Nanobody Recognition of a HicA Family Toxin

The target is a bacterial addiction module toxin of the HicA family.

Target sequence: MSGVIPSLSPKEVTSALERLGFTCHRQKGSHKIYVKDDHQVTVPFHAKDLKKGTLHQIIKGTGVSVEEFLKNL

Starting nanobody, numbered sequentially along the chain: EVQLVESGGGLVQPGGSLRLSCAASGFDFDDYWMSWVRQAPGKGLEWVAVILHNGRAADYVDSVKGRFTISRDNAKKSLYLQMNSLRAEDTAVYYCARIVITDYETLRVAFDVRGQGTLVTVSS

A model of the two together, with the target as the first chain:
């Protein structure tokens, strides 16, 4: 049986970003902007879980492999 | 060489509780996300719960949220499922499963190893 990645909250994602060395540069409305070196990712910061497509785009923006990102959750 | 061995199943009345255990061997347990899946009589496999490699987060199928708790003890290489408020619909063979990521572009996973399962029967 194939599954999908479990739903993750913005808090779980931003904690992983911090473990990877990103810092919150600014908050713009319902979005937080995280930066490290020349990489910038925007996290929609709601009380709800992130959609899979949004999570994938955030991971892509970090410049690390999906595997490395998931290890930091 | 890789092995997952489930235990703790049995017969229980509706509203009762059971705790399932899974002993893992032959691999680096704390490197993998782990899952419980179940197969009801005459049905296909259903994902029940998943837990991250470090135990920091878990998720559940909607039908068991609030009733089931997945947990792990990486020092003991063990996975657990606490099942409370059991219902007849929870009757199934429960399997411990190791998760691998099959497609990093779509974030899809598969269960590459599972045990032989433990039977849970919920009946009056």
């Amino acid at each position: 049986m194939s599954g999908v990645i479990p739903s993750l909250s913005p808090k779980e994602v931003t904690s992983a970003l911090e473990r990877l060395g990103f810092t919150c540069h600014r908050q713009k409305g319902s979005h937080k902007i995280y930066v490290k070196d020349d990489h910038q990712v925007t996290v929609p910061f709601h009380a709800k879980d992130l959609k899979k497509g949004t999570l994938h785009q955030i991971i892509k923006g970090t410049g690390v492999s999906v595997e490395e990102f998931l290890k930091n959750l | 060489e890789v092995q997952l061995v489930e235990s703790g199943g049995g017969l229980v009345q509706p509203g009762g509780s059971l705790r399932l255990s899974c002993a893992a061997s032959g691999f680096d347990f704390d490197d993998y996300w782990m899952s419980w899946v179940r197969q009801a009589p005459g049905k296909g496999l259903e994902w029940v719960a998943v837990i991250l490699h470090n135990g920091r987060a878990a998720d559940y199928v909607d039908s068991v949220k609030g009733r089931f708790t997945i947990s792990r003890d990486n020092a003991k290489k063990s996975l657990y499922l606490q099942m409370n408020s059991l219902r007849a619909e929870d009757t199934a063979v429960y399997y411990c499963a190791r998760i691998v990521i099959t497609d990093y572009e779509t974030l899809r996973v598969a269960f590459d190893v599972r045990g032989q399962g433990t039977l849970v029967t919920v009946s009056s």

All structures and outcomes here are computed predictions, and none has been measured.

Step 1. Y104H+V109L, in the nanobody's CDR3, is predicted to destabilize the complex. Neither this variant nor the starting design has a reliably modelled position on the target, so contacts cannot explain the loss. The start remains the parent sequence, which changes only when a step improves on it.

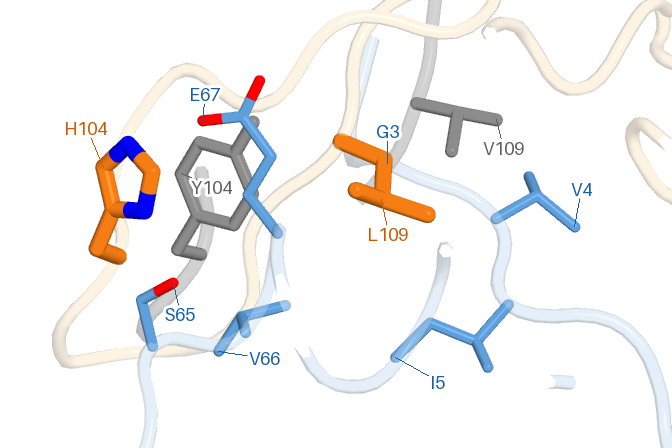
Y104H+V109L near target Val4, Ile5, Val66 and Glu67, with old side chains gray, new ones orange and target residues blue. Each close-up shows one of several predicted models, with close polar atoms joined by dashes; only those that persist from model to model count as bonds in the text.

Step 2. With R56Y+E105Q, predicted affinity decreases. The swaps remove a positive charge from CDR2 and a negative one from CDR3, but the binding mode stays undefined and neither can be singled out.

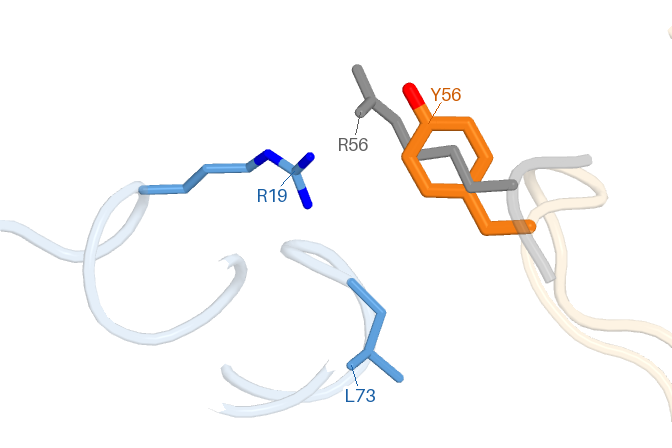
R56Y with target Arg19 and Leu73.

Step 3. Y104S is computed to be unfavorable. Serine keeps a hydroxyl but gives up the aromatic ring, which suggests that size matters at this CDR3 position, although no dependable contacts show why.

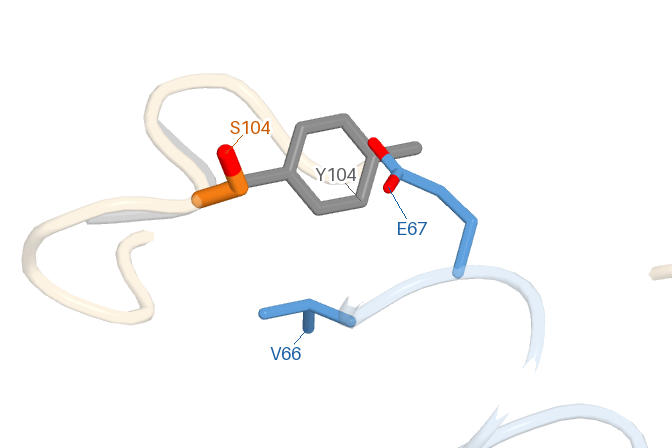
Y104S with target Val66 and Glu67.

Step 4. Predicted affinity is lower for E105Y+L107Q. CDR3 trades an acid for an aromatic ring and a hydrophobic side chain for an amide, and its placement on the target remains uncertain.

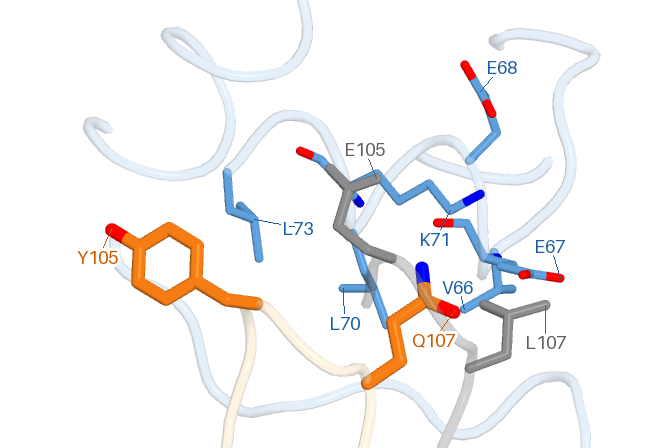
E105Y+L107Q, the old binder overlaid on the new pose, near target Val66, Glu67, Leu70 and Lys71.

Step 5. N54H+R108E is predicted to stabilize the complex, and a well-defined binding mode appears. In CDR2, His54 forms a hydrogen bond to the backbone of target Lys71, while Glu108 in CDR3 has no lasting partner. The histidine may anchor its loop, and the charge reversal may suit a lysine-rich target, but the two effects are not separated. Both swaps enter the parent sequence.

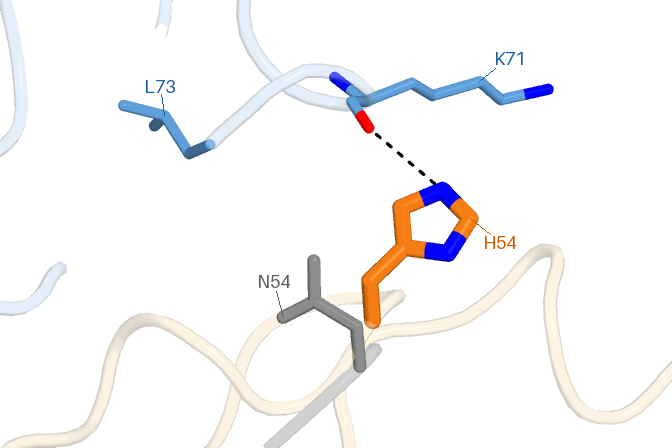
N54H with target Lys71 and Leu73.

Step 6. H53P lowers predicted affinity. The parent's His53, in CDR2, rests against Leu70 and Lys71 of the target's last helix, whereas the proline variant has no clear placement. Lost packing or a stiffer backbone may be costly in this particular sequence context.

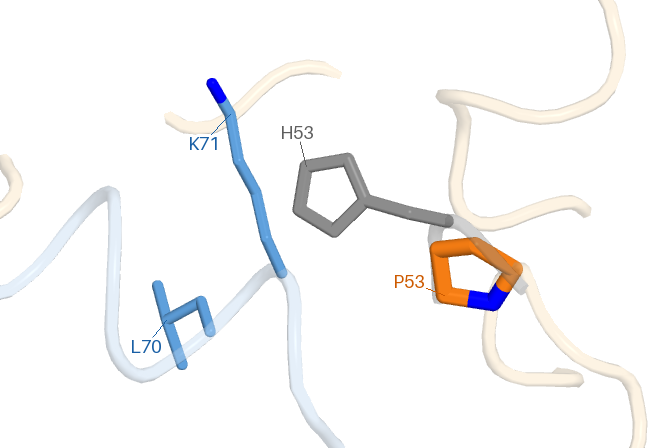
H53P with target Leu70 and Lys71.

Step 7. T106D is computed to be unfavorable. Thr106 in CDR3 uses its backbone to hydrogen-bond with target Lys52, and with aspartate the binding mode becomes uncertain. Aspartate could in principle make the same bond, so this contact does not explain the result.

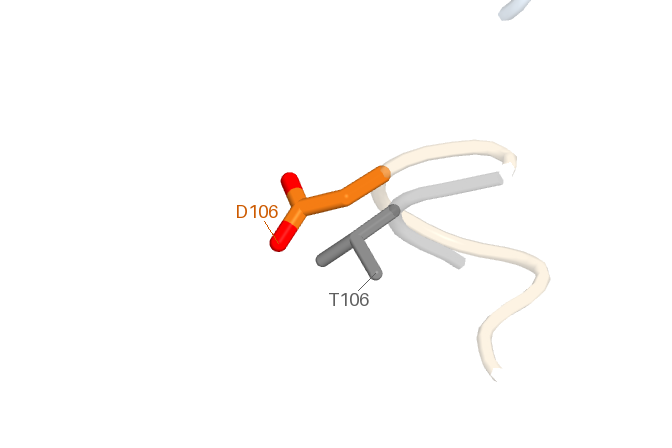
T106D, with no target residue near enough to draw.

Step 8. Y104R leaves predicted affinity essentially unchanged. Binder Tyr104 lies against target Val66, Glu67 and Leu70. Arginine keeps the first two, loses Leu70 and adds a salt bridge to Glu67. Elsewhere, binder Asp31, Ile101 and Leu107 gain contact with target Lys71, Glu67 and Val66, respectively. These gains appear to offset the missing ring, and the parent sequence keeps tyrosine.

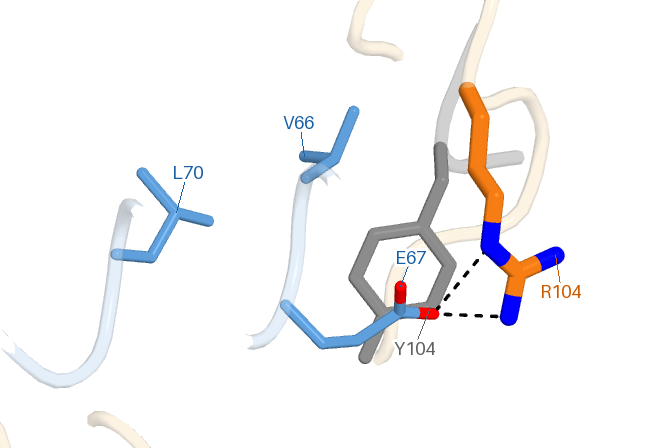
Y104R with target Val66, Glu67 and Leu70.

Step 9. A57P+Y104S+F111P is predicted to destabilize the complex. In the parent, Ala57 grazes target Leu8 and Glu12, Tyr104 covers part of the last helix, and Phe111 meets target Met1 and Val4. The variant cannot be placed reliably, plausibly because two aromatic contacts disappear together.

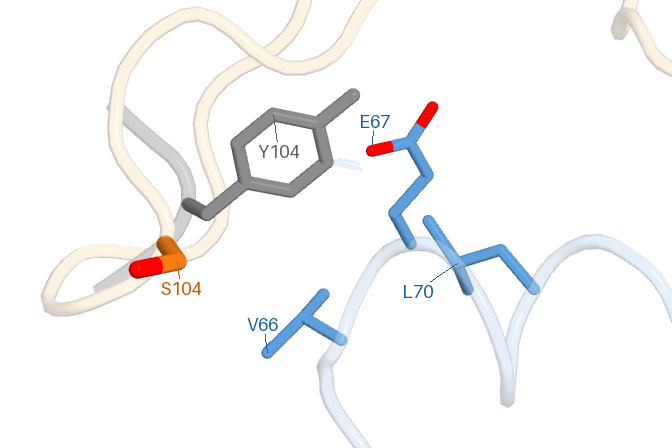
Y104S beside target Val66, Glu67 and Leu70.

Step 10. With I101L+V109F, predicted affinity decreases sharply. In the parent's CDR3, Ile101 only brushes target Leu70, and Val109 sits against target Val4 and Ile5. Both replacements are hydrophobic, yet the defined binding mode is lost, suggesting a problem of shape in this combination.

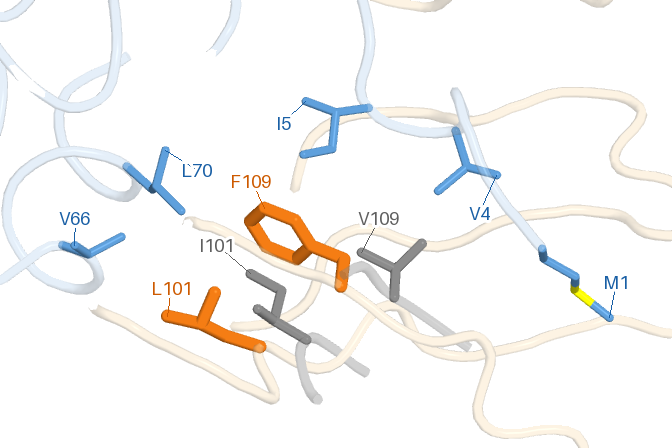
I101L+V109F with target Met1, Val4, Ile5, Val66 and Leu70.

Step 11. H53Q+R56E is computed to be unfavorable. Binder Arg56 lies against target Arg19 and Leu73 and hydrogen-bonds to the backbone of Asn72 and Leu73. Glutamate would relieve the repulsion from Arg19 but cannot donate such bonds, and glutamine removes the ring that meets target Leu70 and Lys71. Either loss could account for the variant's uncertain placement.

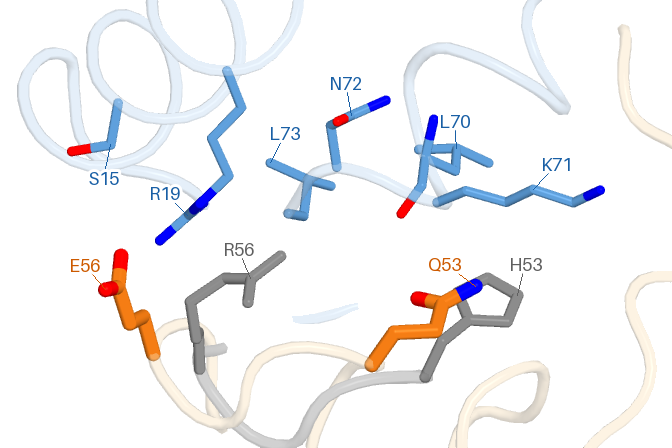
H53Q+R56E with target Arg19 and Leu70 through Leu73.

Step 12. Predicted affinity is lower with L52I+Y104N, and no clear binding mode remains. Leu52 in CDR2 had contacted target Pro6 and Leu73. Isoleucine branches nearer the backbone and may fit less well, while asparagine is probably too short to replace tyrosine against the target helix.

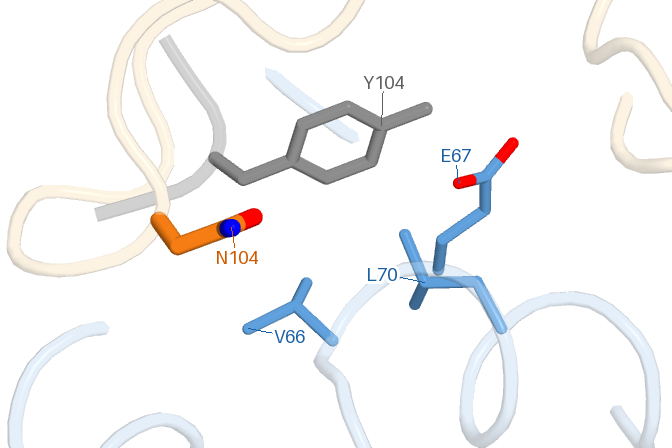
Y104N with target Val66, Glu67 and Leu70.

Step 13. Y104S, now alone on the parent sequence from step 5, is predicted to destabilize the complex greatly. The ring that covered target Val66, Glu67 and Leu70 is gone, and the model no longer settles on an arrangement. Since arginine is tolerated here, reach and packing surface seem to matter more than aromaticity.

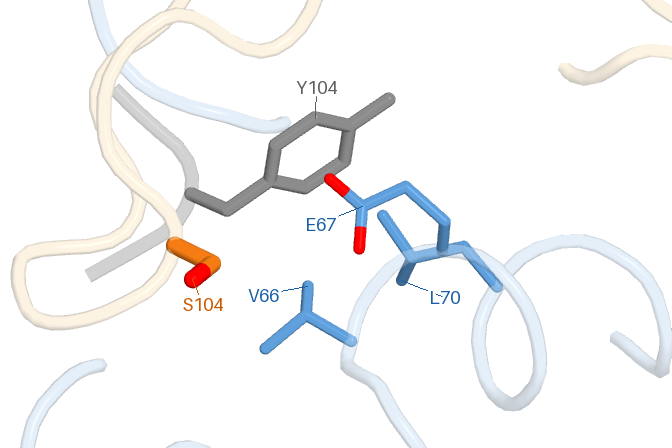
Y104S and target residues Val66, Glu67 and Leu70.

Step 14. With H53P+A57P+V109F, predicted affinity increases. Binder Phe109 keeps valine's contacts with target Val4 and Ile5 and adds Gly3, including a hydrogen bond between backbones. Pro53 meets target Lys71 and Leu73 where histidine met Leu70 and Lys71, and Pro57 only skims target Glu12. Binder Trp33 trades packing on target Leu70 for a hydrogen bond to its backbone and contact with Leu73, while binder Asp31 reaches target Lys71. Binder Leu52 leaves target Pro6, and binder Arg56 escapes the repulsion of target Arg19. Each swap has appeared in an unfavorable step, H53P on its own, so their effects seem to depend on one another. All three are carried forward.

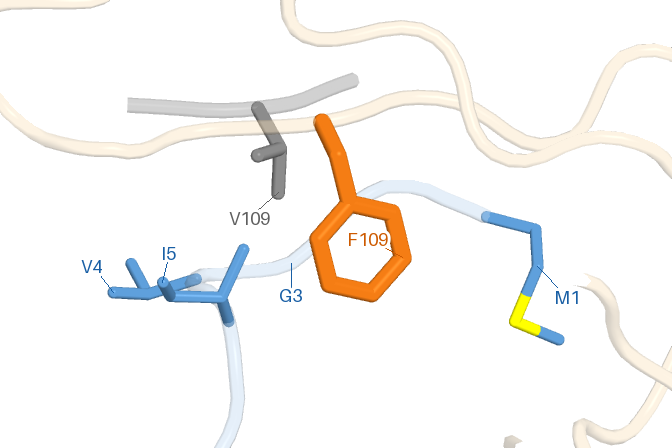
V109F with target Met1, Gly3, Val4 and Ile5.

Step 15. W33F+H54N is computed to be strongly unfavorable. Trp33 in CDR1 contacts target Ile5, Pro6, Leu8 and Leu73 and bonds to the Leu70 backbone. Binder His54 lies against target Arg19 and Asn72, its backbone bonded to that of Leu73. Shrinking both side chains leaves no dependable binding mode, and either swap could be responsible.

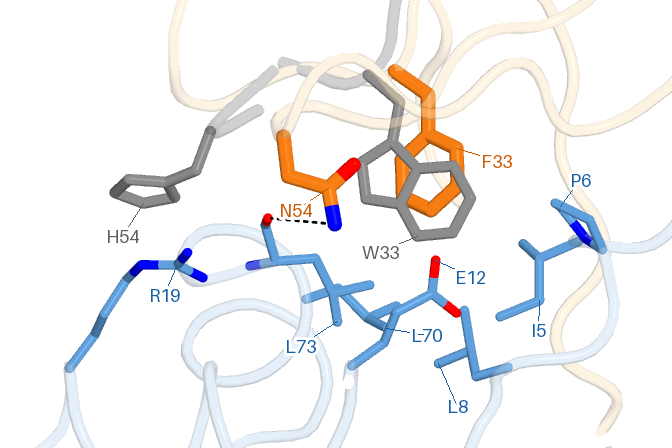
W33F+H54N with target Pro6, Leu8, Arg19, Leu70 and Leu73.

Step 16. For H54N+Y104P, predicted affinity is far lower and the placement is again unresolved. The binder loses both the histidine ring beside target Arg19 and Asn72 and the tyrosine ring on the helix. Proline's short reach probably contributes, as serine's seems to in step 13.

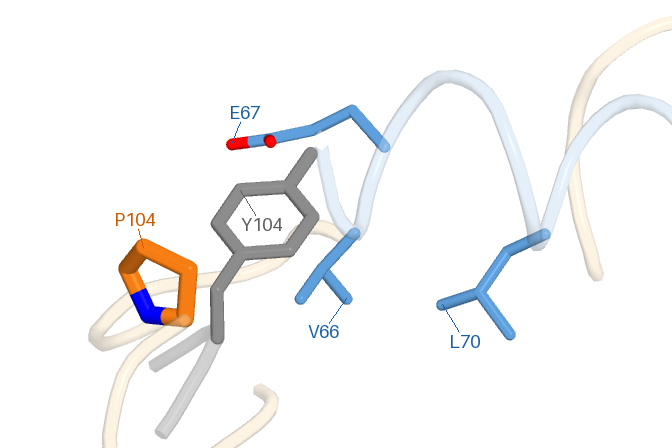
Y104P with target Val66, Glu67 and Leu70.

Step 17. I99L is predicted to stabilize the complex. Neither side chain holds a persistent target contact at this CDR3 position, but framework Trp47 now touches target Met1. The effect is presumably indirect, perhaps through the way the loop sits. Leu99 joins the parent sequence.

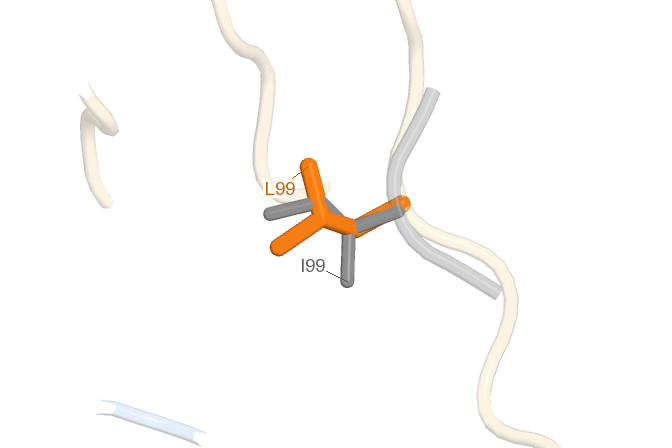
I99L, with no target residue within drawing distance.

Step 18. With W33F+E105L, predicted affinity is much higher. Binder Phe33 gives up tryptophan's hydrogen bond and its contact with target Ile5, and rests on the nonpolar Pro6, Leu70 and Leu73. Binder Glu105 had a backbone hydrogen bond to target His56, whereas Leu105 only grazes Lys52 and His56. Binder Asp31 gains a salt bridge to target Lys71, and Trp47 adds contact with target Gly3 and a bond to the Ser2 backbone. Binder Asp59 and Leu107 release target Pro6 and Ile5, respectively. Neither swap can take sole credit, and both are kept. That phenylalanine is accommodated here hints that H54N drives the loss in step 15.

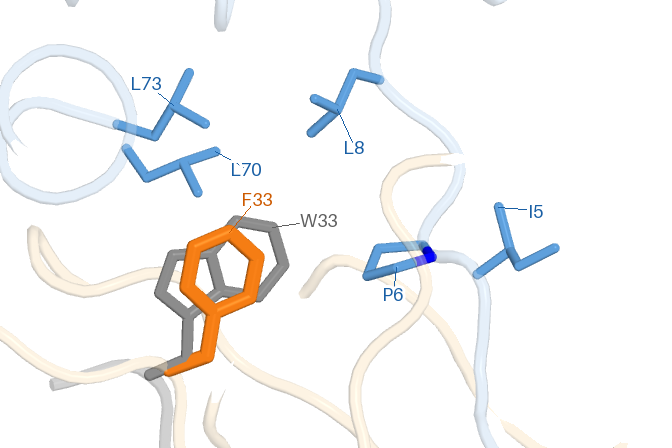
W33F with target Ile5, Pro6, Leu8, Leu70 and Leu73.

The best design carries W33F+H53P+N54H+A57P+I99L+E105L+R108E+V109F. Its interface is confidently modelled, and its predicted affinity is far higher than that of the start.

Final sequence: EVQLVESGGGLVQPGGSLRLSCAASGFDFDDYFMSWVRQAPGKGLEWVAVILPHGRPADYVDSVKGRFTISRDNAKKSLYLQMNSLRAEDTAVYYCARLVITDYLTLEFAFDVRGQGTLVTVSS

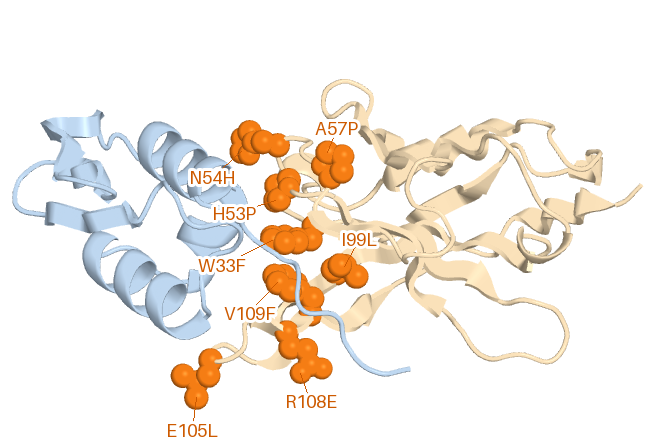
The whole final complex, target pale blue and binder pale orange, with side chains that differ from the start as orange spheres.

The predictions favor a binder that engages both ends of the target chain. Along the target's N-terminal loop, from Met1 to Pro6, they favor aromatic side chains at binder positions 47, 109 and 111, together with hydrogen bonds to the target backbone. Hydrophobic binder residues Phe33, Leu52 and Ile101 cover the patch formed by target Pro6, Leu8, Leu70 and Leu73. At the target's C-terminus, binder His54 supplies packing and hydrogen bonds to the backbone, and position 104 needs a large side chain, tyrosine or arginine, that reaches target Val66 and Glu67. Salt bridges join binder Asp31 to target Lys71 and binder Arg56 to target Glu12, although Arg56 also lies near the like charge of target Lys11.

The predictions argue against short side chains at binder position 104, aspartate at 106 and probably a return to asparagine at 54. Pro53, Pro57 and Phe109 are favored as a set, and none should be assumed to help alone.